Researcher: The site on this helix-turn-helix DNA binding domain protein mixes greasy side chains with charged ones, mostly acidic. How does an antibody Fv cover the first kind without stranding the second away from water?

The target sequence is: MVNAAGTAKIRRIAGLRTNKQFADTVGVDPATVSRILAGKTTPGARYIAGCIQAFGLDCFEDLFTVTSSEQDVVA

The starting Fv is: VH: EVQLVESGGGLVQPGGSLRLSCAASGFNFPFSYMSWVRQAPGKGPEWVANISPFGSATHYVDSVKGRFTISRDNAKNSLYLQMNSLRAEDTAVYYCARVSYDTGKFGYWGQGTLVTVSS VL: DIQMTQSPSSLSASVGDRVTVTCRASEFISNGLNWYQQKPGKAPKVLIYAASNLQSGVPSRFSGSGSGTDFTLTISSLQPEDFATYYCQQGYRRPLTFGQGTKLEIK

A model of the two together, with the target as the first chain:
Amino acid sequence: MVNAAGTAKIRRIAGLRTNKQFADTVGVDPATVSRILAGKTTPGARYIAGCIQAFGLDCFEDLFTVTSSEQDVVA
Amino acid sequence: EVQLVESGGGLVQPGGSLRLSCAASGFNFPFSYMSWVRQAPGKGPEWVANISPFGSATHYVDSVKGRFTISRDNAKNSLYLQMNSLRAEDTAVYYCARVSYDTGKFGYWGQGTLVTVSS
Amino acid sequence: DIQMTQSPSSLSASVGDRVTVTCRASEFISNGLNWYQQKPGKAPKVLIYAASNLQSGVPSRFSGSGSGTDFTLTISSLQPEDFATYYCQQGYRRPLTFGQGTKLEIK
Repeated sequence: MVNAAGTAKIRRIAGLRTNKQFADTVGVDPATVSRILAGKTTPGARYIAGCIQAFGLDCFEDLFTVTSSEQDVVA
Repeated sequence: EVQLVESGGGLVQPGGSLRLSCAASGFNFPFSYMSWVRQAPGKGPEWVANISPFGSATHYVDSVKGRFTISRDNAKNSLYLQMNSLRAEDTAVYYCARVSYDTGKFGYWGQGTLVTVSS
Repeated sequence: DIQMTQSPSSLSASVGDRVTVTCRASEFISNGLNWYQQKPGKAPKVLIYAASNLQSGVPSRFSGSGSGTDFTLTISSLQPEDFATYYCQQGYRRPLTFGQGTKLEIK
């Protein structure tokens, strides 16, 4: 599950103001970013890997949330 | 050069409060996972709390849950620990540390600040 | 919680000796074991992470081995500056936990 608020904080400090800039940085399509951040699509492996490569694994919990009701532990 | 400098320790009575600060420099603090680790006299270190780079996740050792709050201000490159309802067993040197999410290593530590909780 | 048991609690050794310290986890922790050195009045300093990786700037006489539950820190030829207390710490699962320490003293 994406953490939209945490993602927005990271984008602000990294200067990635547009979804296109963010999409280019993480290596996914801008329309895919828009759907994921609006909660319409679950982030896939490509989105997750791109975020880790761009921002580092330390930021994982700021980019994604684990829900107690449905989430299997990712690591 | 990485520097972590803690402050705010002191003598406090049981039930009292203290706020610890840690000033960070020499690394990318806003993108770093941070921690407080304490060490009671004559004992090994004890992990106290973690906070993710942008504050979305915090984690605490059970003995401090509900009493301690970890926070950060990335604009000031500062880490904080608010300690309420202090007990004698909280007496320790408190270290600010950078922790790696993948290995759980505490790669950088400050000099520590002493907190003494005593009647 | 994962308890970390170090042995011995203390040992005496001479400069030039080969020294080993062991650490046992109460549960499987894969290679999630880190080693620290602490001198009096100072913060701990990481030596080894993920069981066997030498931290940058740490002398090559330090090495780590093991996986699962049993881990060893080795100092191949003890130097005067190595007299300190050594801690293991598991980084596998919260709460992150440390051993109680091994004090290495001059004989």

Modeller: Every structure and outcome here is computed from modelled interfaces, not measured. H: and L: mark the Fv's heavy and light chains, each numbered sequentially, and unprefixed residues are the target's. Each round builds on the template, the best design so far.

Researcher: Take H:serine 52 to aspartate with H:aspartate 102 to arginine. Is that a stronger or weaker binder than the starting design?

Modeller: Far weaker, by prediction, with no reliable pose. H:Ser52 in CDR-H2 hydrogen bonds to Asp62, and H:Asp102 in CDR-H3 rests against Leu57. An aspartate facing Asp62 may be repelled, but the pair leaves the cause open.

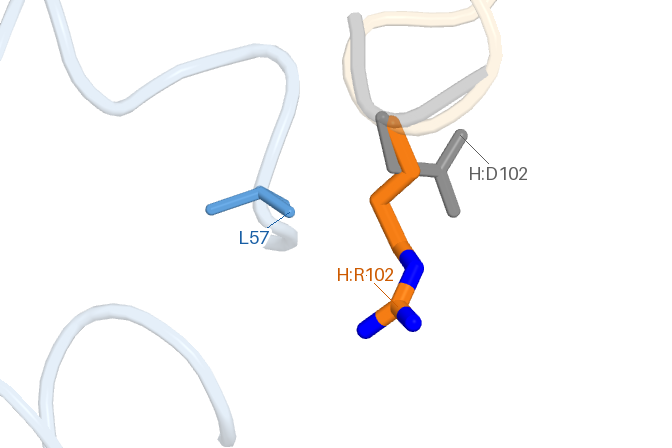
H:aspartate 102 to arginine near Leu57, overlaid on the template's pose, with the old side chain gray, the new orange and target residues blue. Only one of the repeated predictions is pictured each time, with dashes for its possible hydrogen bonds; only those that persist from model to model count as bonds in the text.

Researcher: Suppose H:proline 53 to tyrosine were present. Would the Fv become a poorer binder?

Modeller: Yes, a much poorer one is predicted, and its placement is uncertain. H:Pro53 nestles against Asp58 and Cys59. Tyrosine probably needs more room, and gives up proline's restraint on the loop.

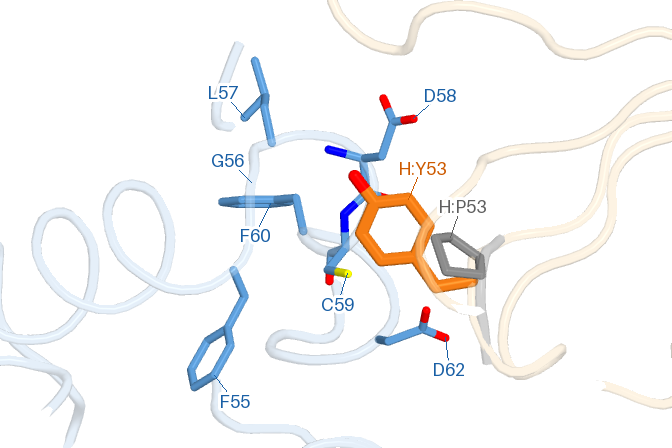
H:proline 53 to tyrosine, overlaid on the template's pose near Asp58, Cys59 and Asp62.

Researcher: Is the H:proline 53 to phenylalanine variant worse at binding than the template?

Modeller: Yes, far worse in the model, again without a dependable pose. Omitting the hydroxyl rescues nothing, which points to ring bulk or the missing proline.

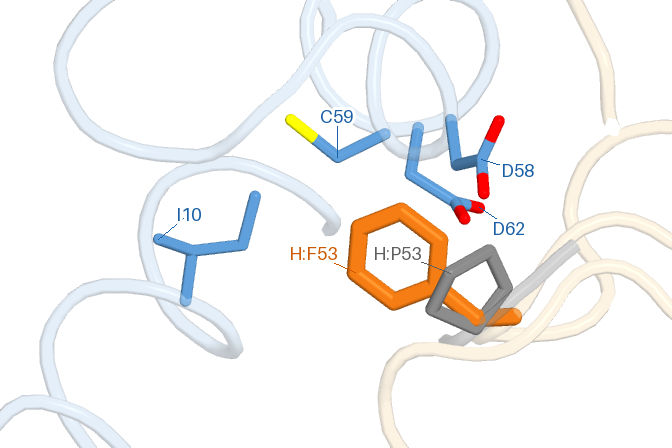
H:proline 53 to phenylalanine beside Ile10, Asp58, Cys59 and Asp62.

Researcher: Is binding impaired by H:serine 52 to glutamine?

Modeller: Yes, predicted binding is severely impaired, and no convincing pose emerges. Glutamine can donate hydrogen bonds too, but is perhaps too long for the spot where serine meets Asp62.

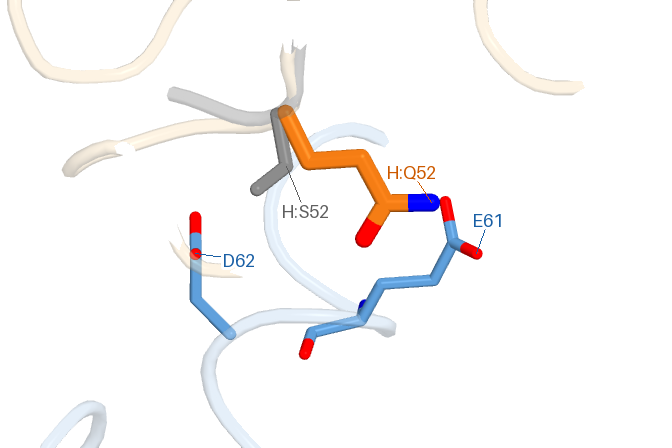
H:serine 52 to glutamine, overlaid on the template's pose near Glu61 and Asp62.

Researcher: Does H:serine 52 to arginine give a stronger or weaker binder?

Modeller: A much weaker one is expected, with no trustworthy pose, although the charge complements Asp62. Acidic, neutral and basic replacements have all fared badly, so serine's small size probably matters.

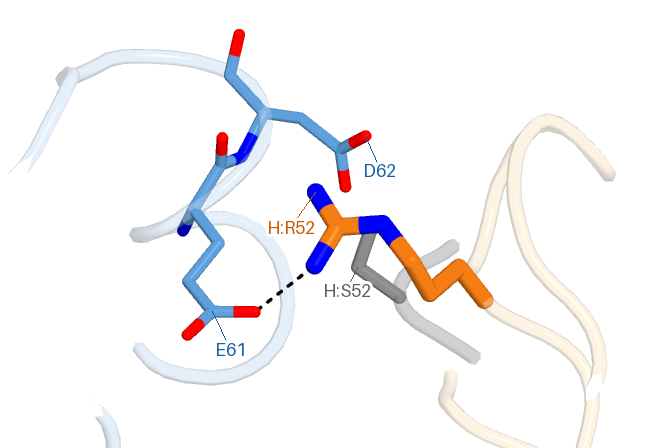
H:serine 52 to arginine beside Glu61 and Asp62.

Researcher: Suppose we combine H:proline 53 to histidine and H:phenylalanine 54 to asparagine. Would binding be poorer?

Modeller: Yes, far poorer by prediction, and the pose is unresolved. H:Phe54 covers Lys9, Ile10, Ile13, Cys59 and Asp62, a partly greasy surface that asparagine should suit less. Proline is also gone, so either substitution could be responsible.

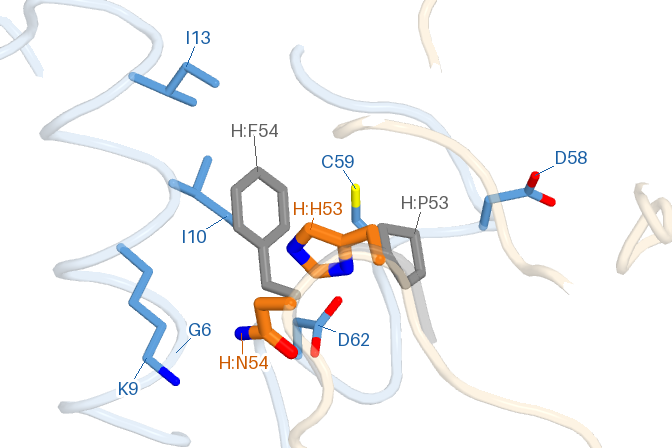
H:proline 53 to histidine and H:phenylalanine 54 to asparagine, overlaid on the template's pose near Ile10, Ile13, Asp58 and Cys59.

Researcher: Is the H:valine 99 to threonine variant worse at binding?

Modeller: No, it's predicted to be better, and becomes the template. This CDR-H3 position only grazes Asp58 before and after. Threonine adds a hydroxyl to a similar shape, but the contacts don't explain the gain.

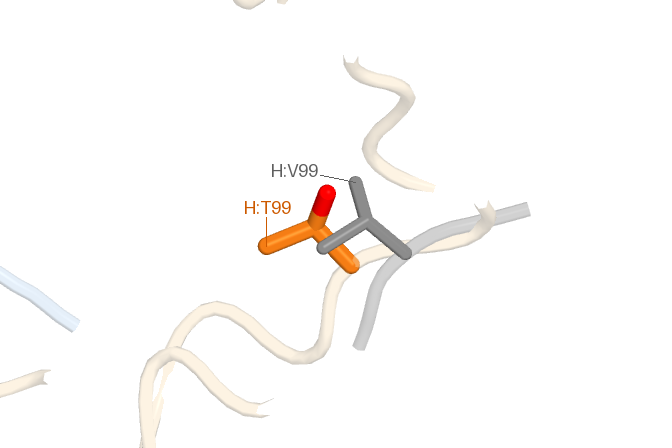
H:valine 99 to threonine, with no target residue near enough to draw.

Researcher: Is binding impaired by H:phenylalanine 31 to methionine?

Modeller: Yes, modelled binding is impaired. H:Phe31 in CDR-H1 lies against Ile10, Ile13, Phe55 and Cys59, while methionine keeps only Cys59. A broad ring apparently spans this hydrophobic patch better than a slender chain.

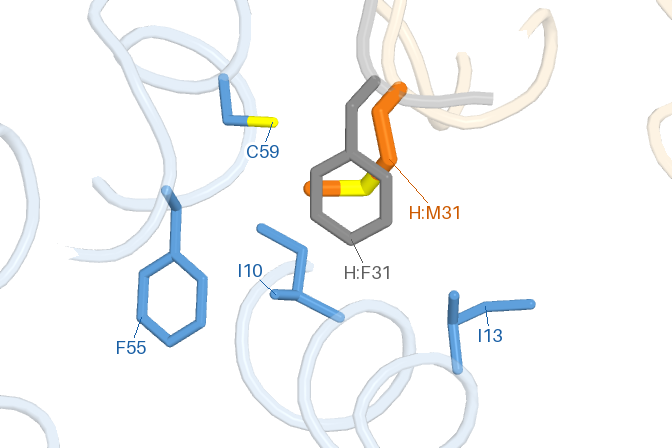
H:phenylalanine 31 to methionine among Ile10, Ile13, Phe55 and Cys59.

Researcher: Is the H:phenylalanine 54 to methionine variant stronger or weaker than the template?

Modeller: Stronger, by prediction, so it is carried forward alongside H:Thr99. Methionine gives up Cys59 but still packs against Lys9, Ile10, Ile13 and Asp62. The backbone keeps its hydrogen bond to Asp62 and adds one to Lys9, perhaps because a flexible side chain lets the loop settle.

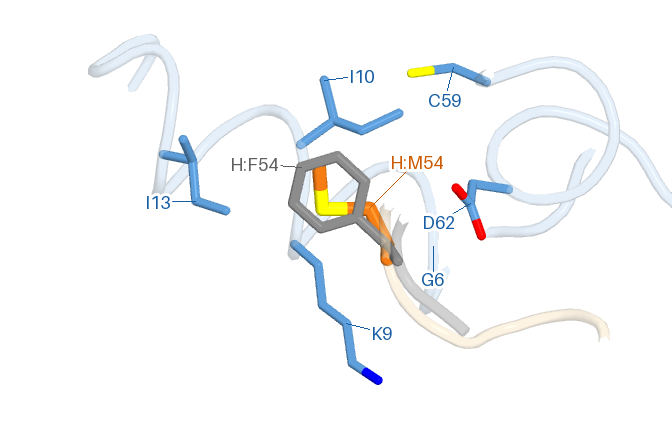
H:phenylalanine 54 to methionine among Lys9, Ile10, Ile13, Cys59 and Asp62.

Researcher: Suppose H:phenylalanine 31 to aspartate came with H:tyrosine 33 to phenylalanine. Would that make a poorer binder?

Modeller: Yes, a far poorer one is computed, with no credible pose. Aspartate would put charge on the hydrophobic patch. H:Tyr33 lies against Asp58 and Glu61, hydrogen bonding to Glu61 with a hydroxyl that phenylalanine lacks. Either change could hurt.

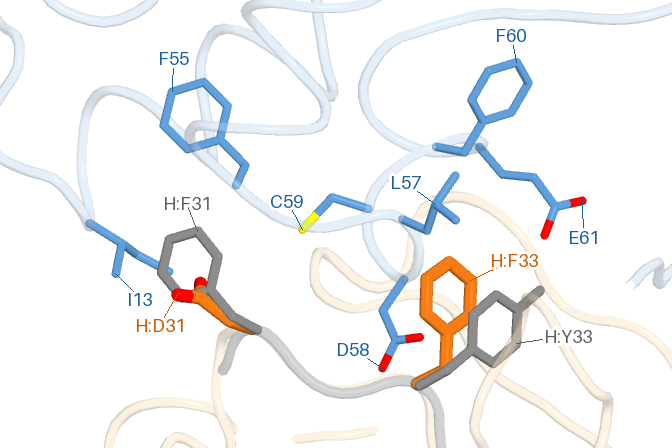
H:phenylalanine 31 to aspartate and H:tyrosine 33 to phenylalanine, overlaid on the template's pose near Ile13, Phe55, Asp58 and Glu61.

Researcher: Is the H:serine 100 to threonine variant worse at binding?

Modeller: No, they're comparable in the model, and the template stays. Both residues skim Asp58, and threonine also brushes Ala75, seemingly too lightly to matter.

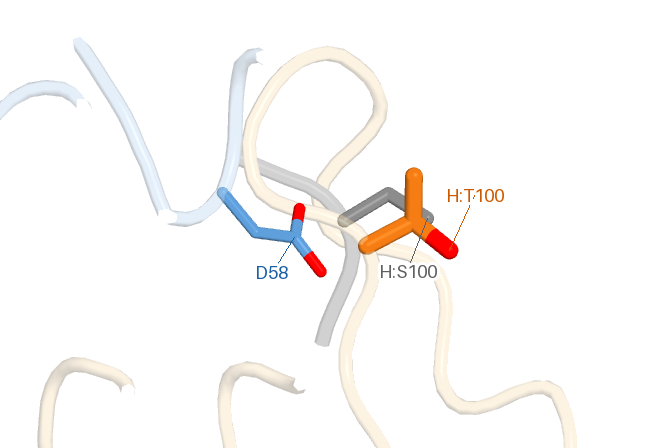
H:serine 100 to threonine beside Asp58.

Researcher: Is binding impaired by H:proline 30 to arginine plus H:serine 32 to lysine?

Modeller: Yes, heavily, according to the prediction. Position H:30 still meets Ile13 and H:32 still grazes Asp58, but their neighbours suffer. H:Phe31 loses Ile10 and Phe55, and H:Tyr33 stops packing against Glu61. Together the substitutions seem to unsettle CDR-H1.

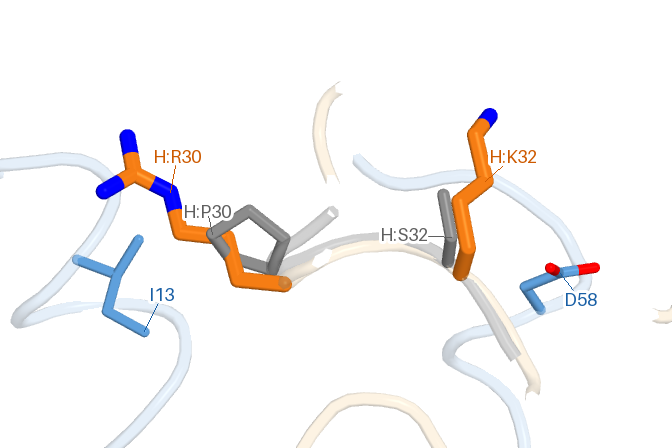
H:proline 30 to arginine and H:serine 32 to lysine near Ile13 and Asp58.

Researcher: Does H:serine 56 to asparagine make the Fv stronger or weaker as a binder?

Modeller: Much weaker, by prediction. Serine's side chain hydrogen bonds to Asn3 and Asp62. Asparagine bonds to Lys9 instead, holding Asp62 only through its backbone, and H:Met54 loses its backbone bond to Lys9. A new salt bridge from L:Arg94 to Glu61 apparently cannot make up for that disrupted network.

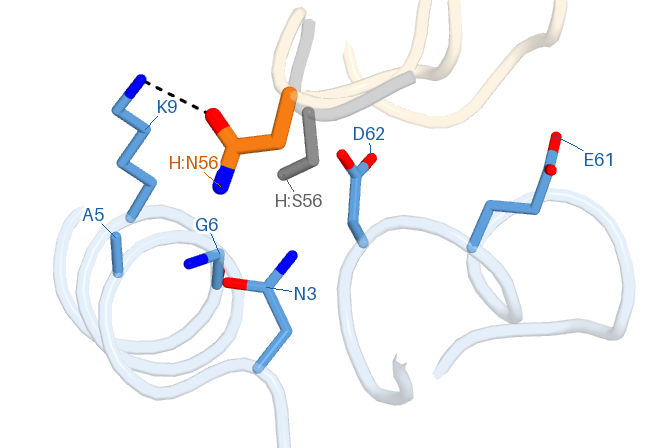
H:serine 56 to asparagine near Asn3, Lys9, Glu61 and Asp62.

Researcher: Suppose H:glycine 55 to glutamate and H:aspartate 102 to arginine were both present. Would the Fv be a poorer binder?

Modeller: No, a better one is predicted, and both join the template. Local contacts hardly change, with H:55 skimming Asp62 and H:102 against Leu57. Elsewhere, L:Arg94 in CDR-L3 gains a salt bridge with Glu61 and packing against Val74. Arginine at H:102 may suit the acidic surroundings, but neither substitution can take the credit alone. Its presence here does suggest that H:Asp52 was the problem in the first round.

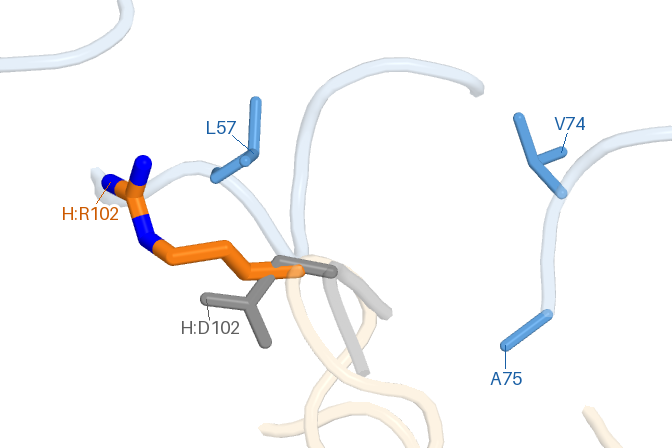
H:aspartate 102 to arginine near Leu57, Val74 and Ala75.

Researcher: Is the L:leucine 96 to isoleucine variant worse at binding than this template?

Modeller: No, the predictions are comparable, so leucine stays. It has no consistent target contact, whereas isoleucine reaches Val74. That extra touch on the target's tail seems worth little.

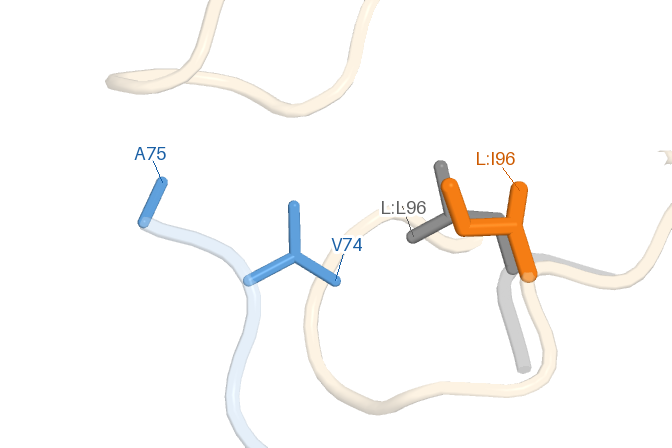
L:leucine 96 to isoleucine near Val74 and Ala75.

Researcher: Is binding impaired by L:tyrosine 92 to phenylalanine?

Modeller: No, it's expected to be preserved, and the template is unchanged. Tyrosine's faint contacts with Val73 and Val74 fade, and L:Arg94 loses Val74, again suggesting that this packing is dispensable.

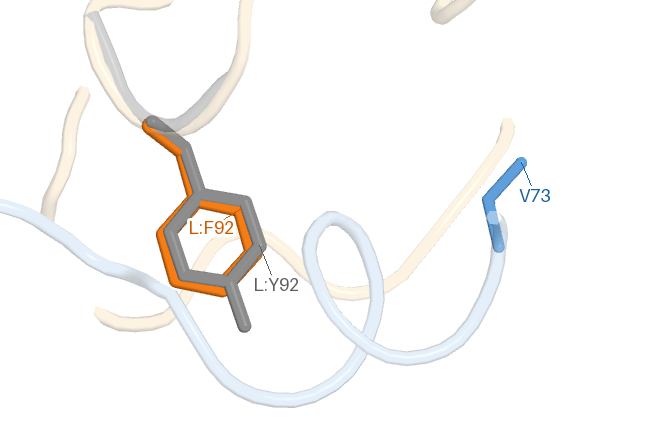
L:tyrosine 92 to phenylalanine beside Val73.

Researcher: With H:methionine 54 to phenylalanine and H:arginine 102 to tyrosine, is the binder stronger or weaker?

Modeller: Far weaker in the model. Phenylalanine keeps methionine's contacts and regains Cys59, and tyrosine still meets Leu57, but the salt bridge between L:Arg94 and Glu61 disappears. That loss may contribute, and methionine did better at H:54 earlier, though this round cannot separate the two substitutions.

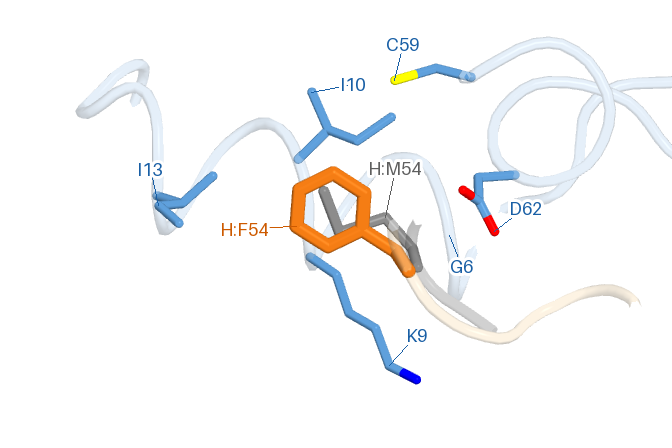
H:methionine 54 to phenylalanine among Lys9, Ile10, Ile13, Cys59 and Asp62.

Researcher: Suppose H:phenylalanine 31 to tyrosine were present. Would binding be poorer?

Modeller: Yes, much poorer by prediction. Tyrosine keeps Ile13 and Phe55 but loses Ile10 and Cys59, and H:Pro30 comes away from Ile13. The hydroxyl probably fits this greasy patch badly and shifts the ring.

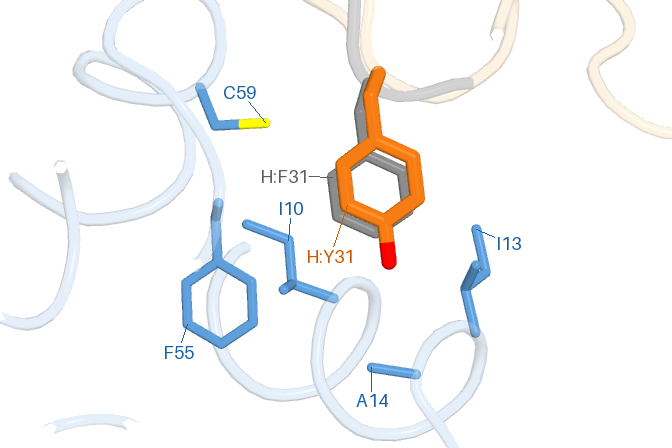
H:phenylalanine 31 to tyrosine among Ile10, Ile13, Ala14, Phe55 and Cys59.

Researcher: Which design comes out best overall?

Modeller: The one carrying H:Met54, H:Glu55, H:Thr99 and H:Arg102. It is predicted to bind far better than the starting Fv, with a confidently modelled interface.

Its sequence is: VH: EVQLVESGGGLVQPGGSLRLSCAASGFNFPFSYMSWVRQAPGKGPEWVANISPMESATHYVDSVKGRFTISRDNAKNSLYLQMNSLRAEDTAVYYCARTSYRTGKFGYWGQGTLVTVSS VL: DIQMTQSPSSLSASVGDRVTVTCRASEFISNGLNWYQQKPGKAPKVLIYAASNLQSGVPSRFSGSGSGTDFTLTISSLQPEDFATYYCQQGYRRPLTFGQGTKLEIK

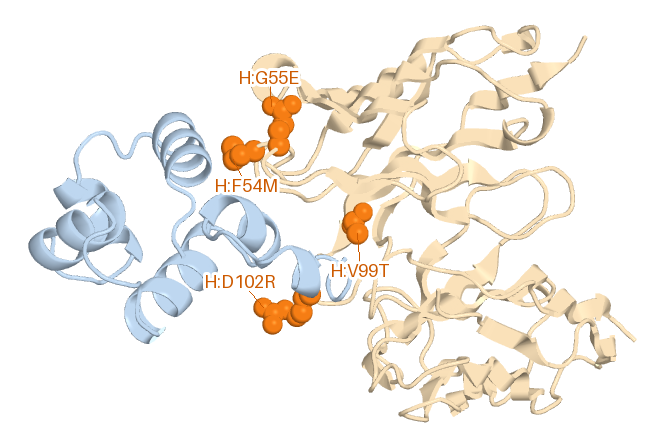
The whole final complex, with the target pale blue, the binder pale orange and side chains that differ from the start as orange spheres.

Researcher: So what does this target want from a binder?

Modeller: The predictions favor nonpolar cover for the patch around Ile10 and Ile13, with phenylalanine at H:31 and methionine at H:54. They favor small serines at H:52 and H:56 to hydrogen bond with Asp62, and a compact proline at H:53. H:Tyr33 and H:Tyr101 pack along Asp58 and Glu61, and L:Arg94 pairs with Glu61, though none was varied alone. Threonine is favored at H:99, and H:Glu55 with H:Arg102 as a pair.

They argue against larger residues at H:52 and H:56, rings bulkier than proline at H:53, polar groups or a slender chain at H:31, and long basic residues on both sides of it. Small gains or losses of packing on the target's tail make little predicted difference.